Antibody variants against a DUF2958 domain-containing protein

The target is a bacterial DUF2958 domain-containing protein, possibly one domain of it: MMARYKERGYKMNLMTQELLAKFSKVGRQGNNPDPLVIAKFFNPCGRQTWLATEYDPQERMFFGYVSLFNTEHENEFGYFSLEDLLVLRIKPFGLAIERDLYFDPAPLSVVKKRETIY

The starting Fv, numbered sequentially along each chain: VH: QVHLVQSGSELKKPGASVKVSCKASGYTFNIYTIKWVRQAPGQGLEWMGWISIDLLVSAYAQGFTGRFVFSLDTSVDTAFLEISSLKTEDTGIYYCATKVVERSEEDPNVVKYSEVWGRGTLVTVSS VL: QSVLTQPPSASGTPGQSVNISCSGSSSNIGSNLVYWYQQLPGTAPKLLIYRNNKRASGVPDRFSGSKSDTSASLAISGLRSEDEADYYCATKDDSTGDYLFGGGTKLTVL

Computed backbone of the complex, before any changes:
Amino acid sequence: MMARYKERGYKMNLMTQELLAKFSKVGRQGNNPDPLVIAKFFNPCGRQTWLATEYDPQERMFFGYVSLFNTEHENEFGYFSLEDLLVLRIKPFGLAIERDLYFDPAPLSVVKKRETIY
Amino acid sequence: QVHLVQSGSELKKPGASVKVSCKASGYTFNIYTIKWVRQAPGQGLEWMGWISIDLLVSAYAQGFTGRFVFSLDTSVDTAFLEISSLKTEDTGIYYCATKVVERSEEDPNVVKYSEVWGRGTLVTVSS
Amino acid sequence: QSVLTQPPSASGTPGQSVNISCSGSSSNIGSNLVYWYQQLPGTAPKLLIYRNNKRASGVPDRFSGSKSDTSASLAISGLRSEDEADYYCATKDDSTGDYLFGGGTKLTVL
């Protein structure tokens, strides 16, 4: 029964109707050299950060700036699915990836300075 | 495994309505979206749109924003496509599909993707 | 009219390789992920390739995908008679926000 899905939904939700509406309102940002970052996902016990600028609800796919080791060479734009984030358990504690509930959307250049992400 | 079981063929006259069902069975824990696809006779595939199970929103591709309605009945794990004011050009096979993901046993931080499709429902509209 | 252009047919002999092309634009293939589907006669489509070049679960490694610029390609090596099917590329088009299928390619294994 599809209702079993809702029984596990009291944990932190990485996607919500409110957040979906924000992504939908902004739409594609491929023509914007400094796109608006709408959501931040992060490892609570490490430096891994995903700065989402676009979301495709059909495929549950984000596009954004990905910082795994926070080096200029390795930080890059890329695609990552909601499922990619949901399954990650990164050592040493294996905690789930979280969404920054207090994240204030801003252009990527502003977010990089604010978060010390190269 | 997840299976999508679709309702049987329909024969309709122009102006009637039809409601195609797509029942999910098996391990339905990771079903979040039902996608709908049409295939007219001898033609290619067309994306019609999708309905989100977890967010309870739907979207329709251009050309499907009028007479086509997606809905869910979670009490019976079933998605529906309703087509009103049927036209002869609505004749075709209607598929439902969903993405399925699972963790790799060897590395739990790696997912494997697949899709599960229903067998399709033939809707024939003729006068 | 399909925005994603595929050859209407392709052919090969058992054991050979074949490529099926999918030509698009900067607003679709150039900016978005490409998927490939197989449709055996009388059956539902089956996902072969997602995210440009990743094989779906259960898909043999003789199927591979690639993209470059505004074009994508499905490569099938070691052709078998059971590969005779229609093949479709798919991607999102930024101009509408909708997903599209290519027109399809009928592969014949001779």

Every structure and outcome here is a model's prediction, and no binding was measured.

1. The first variant is VH p.Asn109Tyr + VL p.Tyr35Asn + VL p.Asp94Glu. VH Asn109, in CDR-H3, contacts target Leu88 and hydrogen-bonds to the Arg89 backbone; VL Tyr35 grazes target Glu59; VL Asp94 forms a salt bridge with target Arg28. Predicted binding is reduced, so the starting design remains the current lead. Both VL replacements keep their contacts, while VH Tyr109 reaches Leu88 without the hydrogen bond. That missing bond is a plausible cause, though not an isolated one.

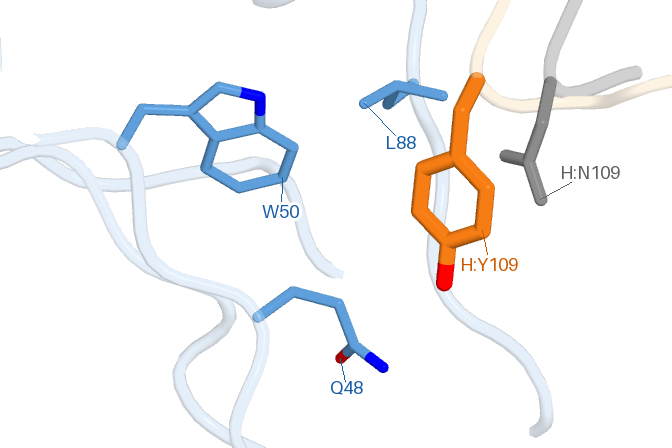
VH p.Asn109Tyr near target Gln48, Trp50 and Leu88, with the old binder laid onto the new pose (old side chain gray, new orange, target blue). These views use one predicted model apiece and draw its polar contacts as dashes; a bond that most other predictions lack is treated as absent in the text.

2. VH p.Asn109Asp + VL p.Arg51Gly + VL p.Asp94Leu revisits two of those sites and adds CDR-L2, where Arg51 touches target Met61, hydrogen-bonds to Ser81 and pairs with Asp84. The modelled interface deteriorates. VH Asp109 and VL Gly51 make no steady contact, and VL Leu94 lies against target Arg28 with no charge to offer it. Losing two salt bridges and the hydrogen bonds together probably explains the decline.

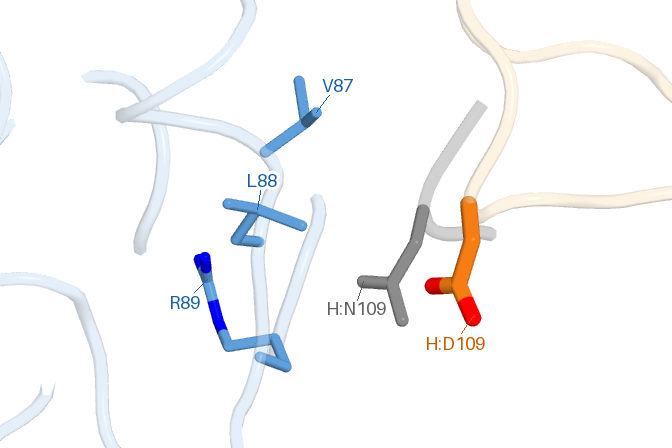
VH p.Asn109Asp beside target Val87, Leu88 and Arg89.

3. VH p.Tyr32Met replaces a CDR-H1 ring that rests against target Arg8 and Arg60. Predicted binding is essentially unchanged, and the current lead stays. Methionine only brushes Arg60, and the salt bridge from VH Asp54 to that arginine disappears. Neither the ring nor that bridge seems essential in this setting.

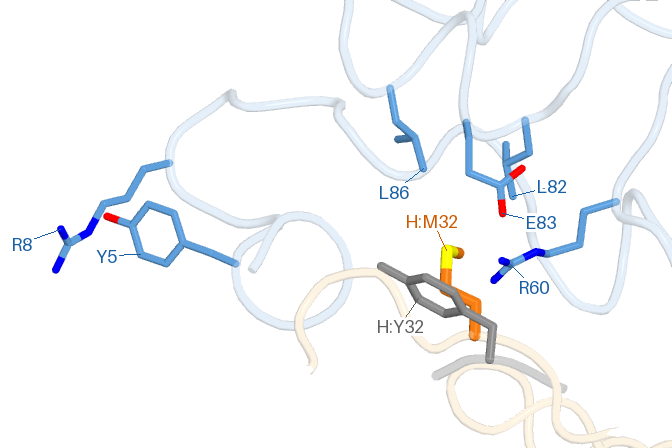
VH p.Tyr32Met among target Tyr5, Arg8, Arg60 and Glu83.

4. VH p.Lys99Gln removes a charge at the base of CDR-H3, where lysine pairs with target Glu83 and hydrogen-bonds to the Glu59 backbone. The score is about level, and the substitution is not kept. Glutamine gives up the salt bridge but still hydrogen-bonds to Glu59, suggesting that the Glu83 pairing is dispensable.

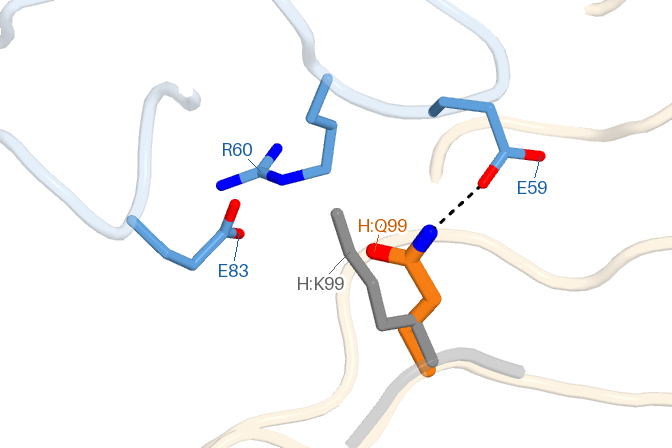
VH p.Lys99Gln with target Glu59, Arg60 and Glu83.

5. Next comes VH p.Asn109Val + VL p.Ser31Ile + VL p.Tyr99His. Alongside the VH Asn109 contact with the target's Leu88 loop, this alters VL Ser31, whose backbone hydrogen-bonds to target Arg28 and Tyr79, and VL Tyr99, which covers target Asp56, Gln58 and Glu59. A large predicted loss follows, and the pose shifts. VH Val109 only skims the target, VL Ile31 touches Arg28 without either hydrogen bond, and VL His99 keeps a bond to Asp56 but no longer lies against it. Loosening several anchors at once may let the antibody slide.

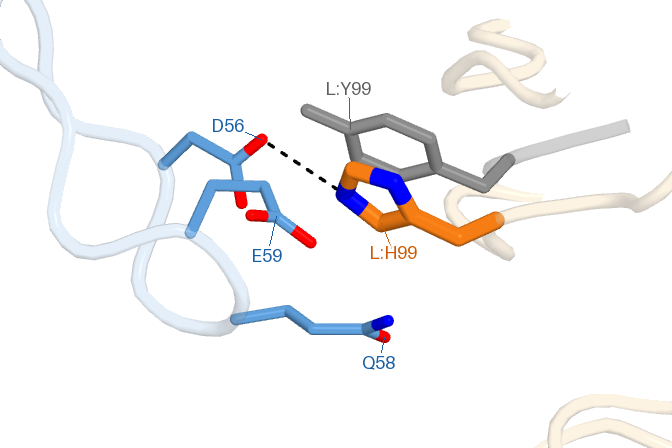
VL p.Tyr99His against target Asp56, Gln58 and Glu59.

6. In VH p.Asp54Ser + VL p.Asn32Thr + VL p.Leu33Trp, the outgoing residues supply, respectively, a salt bridge to target Arg60, a hydrogen bond to Arg28, and nonpolar contact with Met61 and Tyr79. The variant is far inferior by the score. The model cannot place it reliably, so there are no new contacts to interpret. Tryptophan could crowd the leucine's site, but the two polar substitutions may also contribute.

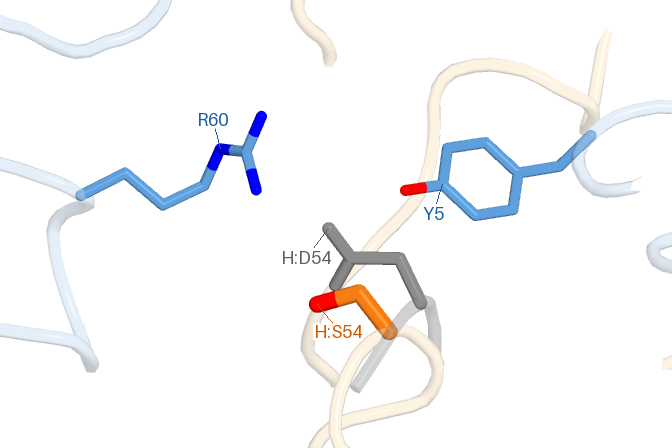
VH p.Asp54Ser near target Tyr5 and Arg60, with the variant laid onto the earlier design's pose.

7. VH p.Lys35His + VH p.Asn109Ile + VL p.Lys92Tyr changes three loops. VH Lys35 pairs with target Glu59 and touches Gln58, VH Asn109 holds the Arg89 backbone, and VL Lys92 in CDR-L3 sits near the like-charged target Arg28. Predicted binding is sharply reduced, with no dependable pose. Histidine is shorter than lysine and mostly neutral, and isoleucine has no side-chain hydrogen bonding; any relief of repulsion at Arg28 seems insufficient to compensate.

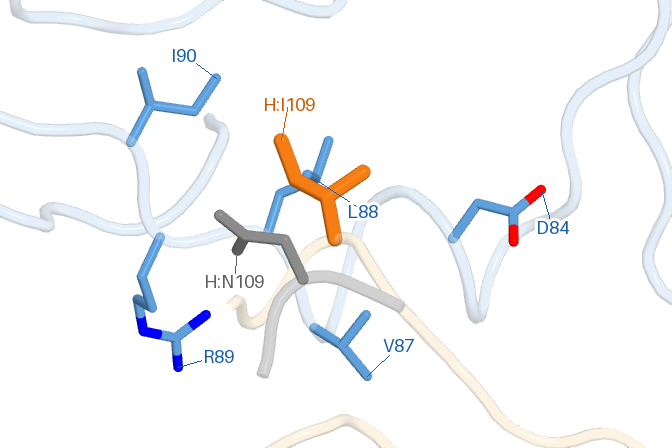
VH p.Asn109Ile near target Val87, Leu88 and Arg89, with the variant laid onto the earlier design's pose.

8. VH p.Trp50Leu + VH p.Val111Asn + VL p.Lys92Gln again neutralizes the lysine near target Arg28. It also replaces VH Trp50, which lies over target Pro57 and Gln58, and VH Val111, which meets Val87 on a target helix. The modelled interface deteriorates severely, and the placement becomes uncertain. Shrinking one hydrophobic contact and making another polar could both be costly, though their effects cannot be separated.

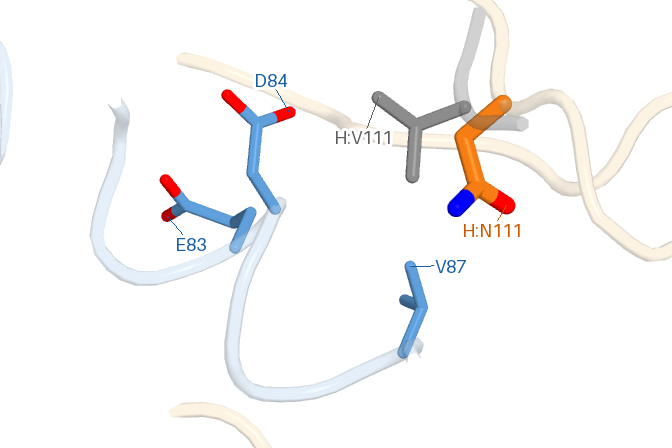
VH p.Val111Asn near target Glu83, Asp84 and Val87, with the variant laid onto the earlier design's pose.

9. The next variant is VH p.Gly26Arg + VH p.Thr33Asn + VH p.Lys99Glu. In CDR-H1, Gly26 grazes target Arg4 and Thr33 grazes target Pro57, Gln58 and Arg60, while VH Lys99 links target Glu59 and Glu83. The result is a predicted loss. VH Arg26 finds no steady partner, and VH Asn33 gains hydrogen bonds to the Pro57 and Gln58 backbone. VH Glu99, however, puts a negative charge near Glu83. Since neutral glutamine was tolerated there, repulsion is a reasonable suspect.

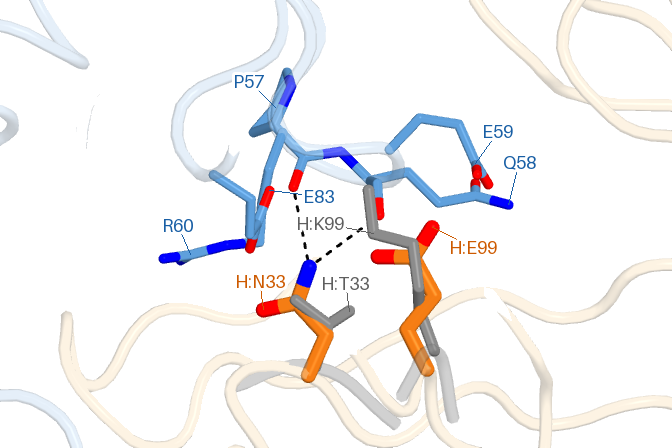
VH p.Thr33Asn + VH p.Lys99Glu with target Pro57, Gln58, Glu59 and Glu83.

10. VH p.Leu55His alters a CDR-H2 residue nestled against target Met15, Thr16, Gln17 and Leu20, with its backbone hydrogen-bonded to Gln17. Predicted binding is greatly reduced, and the model no longer settles on a pose. Here one substitution is responsible. This patch, where a target loop enters a helix, probably needs a hydrophobic partner and accommodates the polar imidazole poorly.

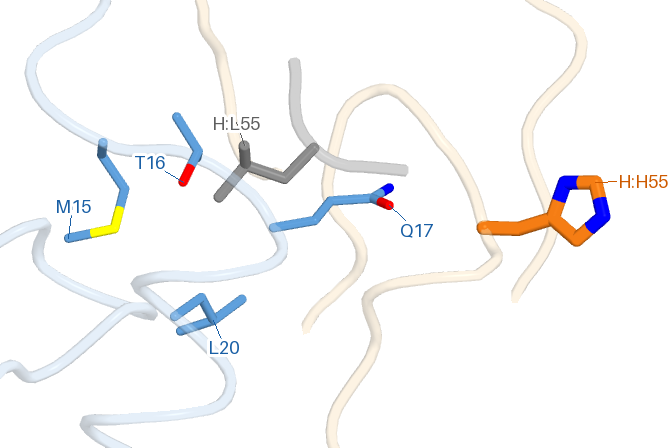
VH p.Leu55His near target Met15, Thr16, Gln17 and Leu20, with the variant laid onto the earlier design's pose.

11. VH p.Lys99Arg keeps the positive charge on the residue that pairs with target Glu83 and bonds to the Glu59 backbone. Predicted binding is improved, and this variant becomes the current lead. Arginine forms its salt bridge with Glu59 instead of Glu83. Its longer reach and broad guanidinium group probably suit that glutamate, which would fit with variant 4, where contact with Glu59 alone was enough to hold the score.

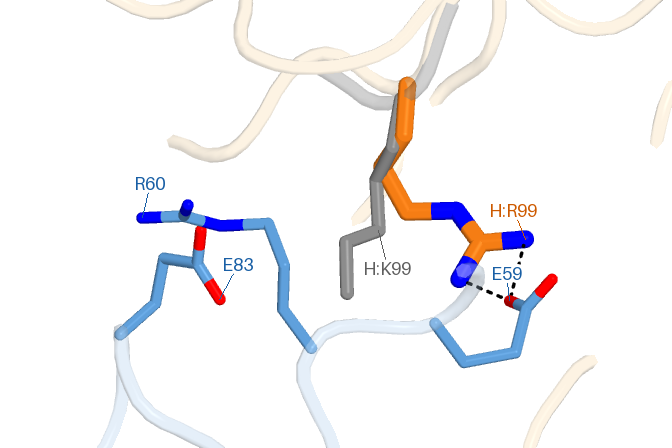
VH p.Lys99Arg with target Glu59, Arg60 and Glu83.

12. VH p.Tyr32Pro + VH p.Thr33Val + VH p.Leu55Phe is built on that lead. There, VH Tyr32 contacts target Arg60, VH Thr33 lightly touches target Pro57 and Gln58, and VH Leu55 meets target Thr16, Gln17 and Leu20. The modelled interface improves, and all three are carried forward. VH Pro32 and Val33 both rest against Arg60, while VH Phe55 covers Met15, Thr16 and Gln17 without the backbone hydrogen bond. Better nonpolar contact is a likely reason, although no one substitution can take the credit. The fit of phenylalanine suggests that histidine's problem was polarity rather than ring size.

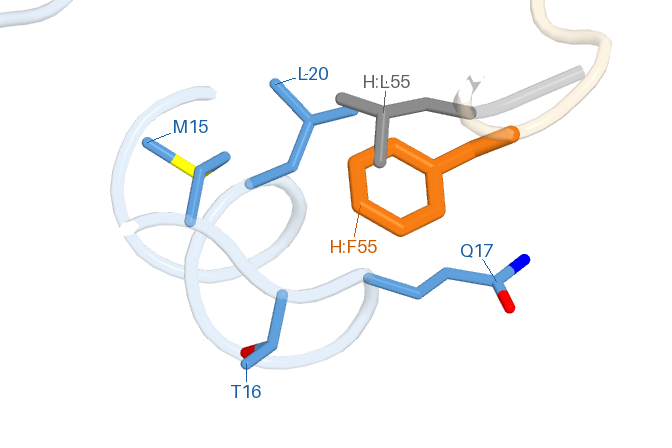
VH p.Leu55Phe against target Met15, Thr16, Gln17 and Leu20.

13. VH p.Ile31Val + VH p.Tyr113Trp + VL p.Lys92Arg follows. VH Ile31 has no steady contact, VH Tyr113 in CDR-H3 hydrogen-bonds to target Ser81, and VL Lys92 now pairs with target Asp56 while remaining near Arg28. The variant is superior by the score and becomes the current lead. VH Val31 stays out of contact, VH Trp113 trades the hydrogen bond for contact with target Met61, and VL Arg92 remains near Arg28 without the salt bridge. Indole against methionine is an attractive explanation, but it is not tested alone.

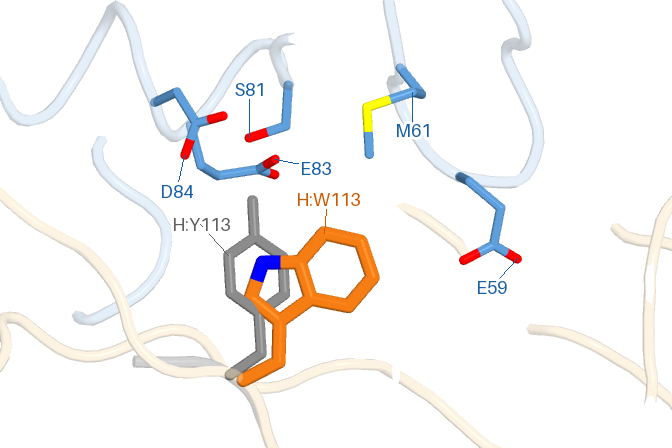
VH p.Tyr113Trp among target Glu59, Met61, Ser81 and Asp84.

14. VL p.Arg92Trp replaces the arginine close to the like-charged target Arg28. The predicted loss is large. Tryptophan hydrogen-bonds to target Asp56 and touches Asp56 and Gln58, yet elsewhere VH Lys35 loses its salt bridge to Glu59, VH Val33 leaves Arg60, and VL Ser31 loses its bond to Arg28. The bulky ring may disturb its neighbors, so new local contacts need not mean a better interface.

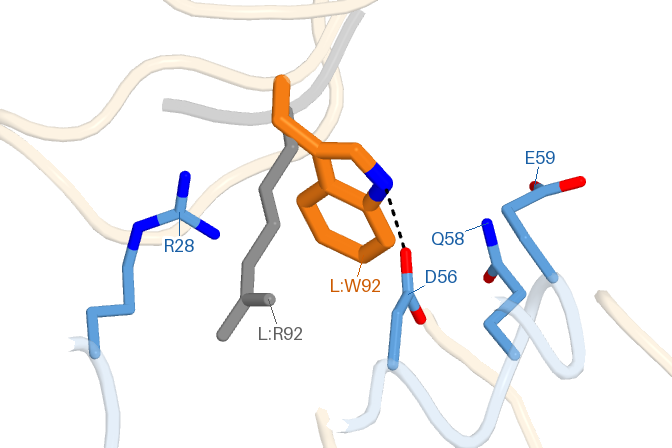
VL p.Arg92Trp with target Arg28, Asp56, Gln58 and Glu59.

15. In VH p.Asn30Tyr + VH p.Arg99Ser + VL p.Leu33Tyr, VH Asn30 starts out skimming target Met2, Arg4 and Lys6, VH Arg99 grips Glu59, and VL Leu33 contacts Met61 and Tyr79. Predicted binding is markedly reduced. VH Tyr30 gains contact with target Tyr5 and hydrogen bonds to Arg60 and Glu83, but VH Ser99 scarcely reaches Glu59. VL Tyr33 keeps both partners, while VH Trp113 moves off Met61. The weakened hold on Glu59 and crowding around Met61 are both plausible causes.

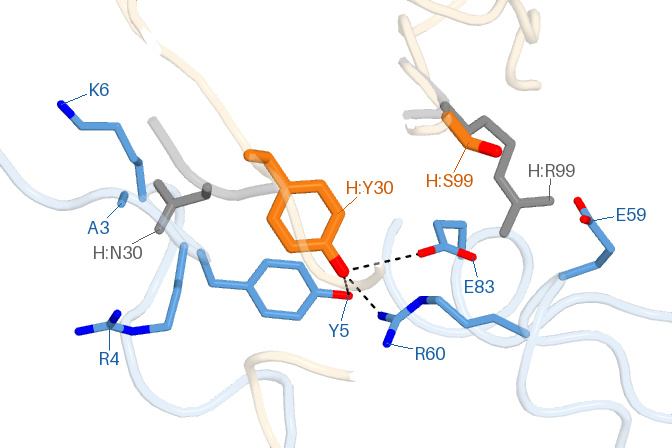
VH p.Asn30Tyr + VH p.Arg99Ser with target Tyr5, Glu59, Arg60 and Glu83.

16. VL p.Leu33Phe changes only the CDR-L1 residue that meets target Met61 and Tyr79, both on strands. The variant is inferior by the score, and its pose shifts. Phenylalanine keeps Tyr79 but loses Met61; the VL Ser31 backbone bonds and the VH Lys35 salt bridge also go. Together with the tryptophan and tyrosine variants, this suggests that branched leucine fits here better than a flat ring.

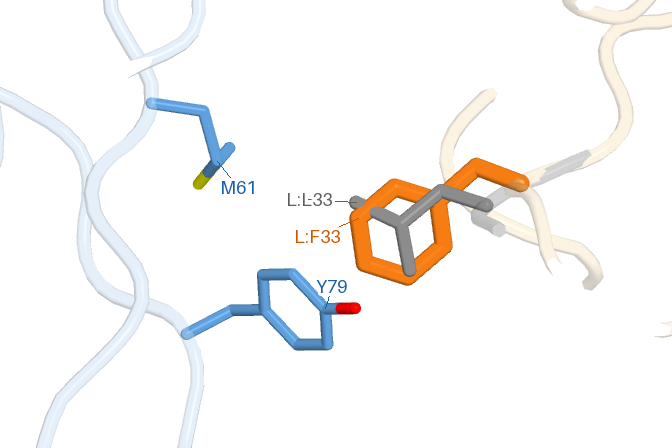
VL p.Leu33Phe beside target Met61 and Tyr79.

17. VH p.Arg99Met + VH p.Arg103Pro + VH p.Trp113Tyr lies entirely in CDR-H3. Arg99 pairs with target Glu59, Arg103 touches target Val87 and bonds to its backbone near the like-charged Arg89, and Trp113 contacts target Met61. The modelled interface deteriorates, so the current lead stands. VH Met99 touches Glu59 and Arg60 without a salt bridge, VH Pro103 meets Val87 without a hydrogen bond, and VH Tyr113 leaves Met61 to bond with Glu59. The lost interactions may outweigh the new ones.

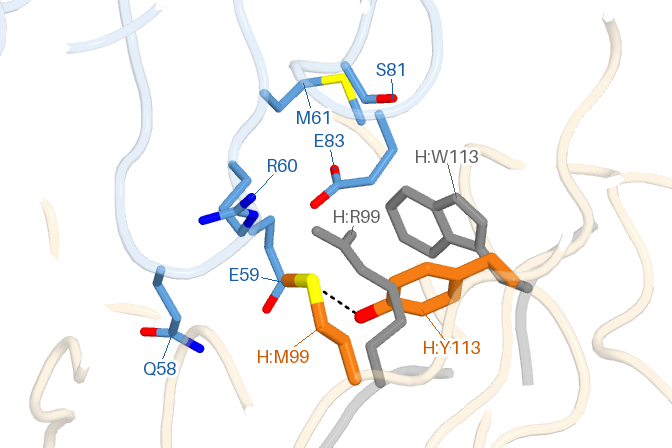
VH p.Arg99Met + VH p.Trp113Tyr with target Glu59, Arg60, Met61 and Ser81.

The best design overall is variant 13, far superior to the start by the score and with a confidently predicted interface. It carries VH p.Ile31Val + p.Tyr32Pro + p.Thr33Val + p.Leu55Phe + p.Lys99Arg + p.Tyr113Trp, together with VL p.Lys92Arg.

Its sequence is: VH: QVHLVQSGSELKKPGASVKVSCKASGYTFNVPVIKWVRQAPGQGLEWMGWISIDFLVSAYAQGFTGRFVFSLDTSVDTAFLEISSLKTEDTGIYYCATRVVERSEEDPNVVKWSEVWGRGTLVTVSS VL: QSVLTQPPSASGTPGQSVNISCSGSSSNIGSNLVYWYQQLPGTAPKLLIYRNNKRASGVPDRFSGSKSDTSASLAISGLRSEDEADYYCATRDDSTGDYLFGGGTKLTVL

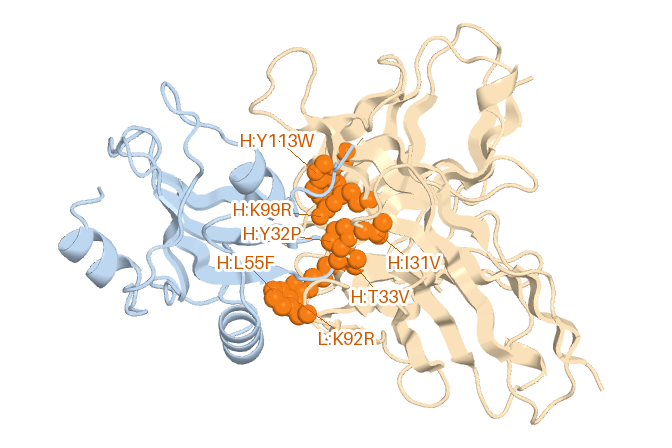
The final complex, with the target pale blue, the binder pale orange and side chains that differ from the start as orange spheres.

The predictions favor a binder that surrounds the target's Asp56 to Met61 stretch. Target Glu59 is best served by positive partners, VH Arg99 and Lys35, with the aromatic VH Trp50 and VL Tyr99 covering the neighboring loop. Target Arg60 takes VH Asp54 and the compact, nonpolar VH Pro32 and Val33. Hydrophobic side chains suit three other sites: VH Phe55 at target Met15 to Gln17, VL Leu33 and VH Trp113 at Met61, and VH Val111 at Val87. The predictions also favor keeping VH Asn109 for the target Arg89 backbone, VL Arg51 for Asp84, and VL Asp94 for Arg28, though these were only changed in combination.

Single substitutions argue against histidine at VH 55, phenylalanine at VL 33 and tryptophan at VL 92, where arginine is favored despite nearby target Arg28. With less certainty, the predictions also disfavor an acidic or very short side chain at VH 99.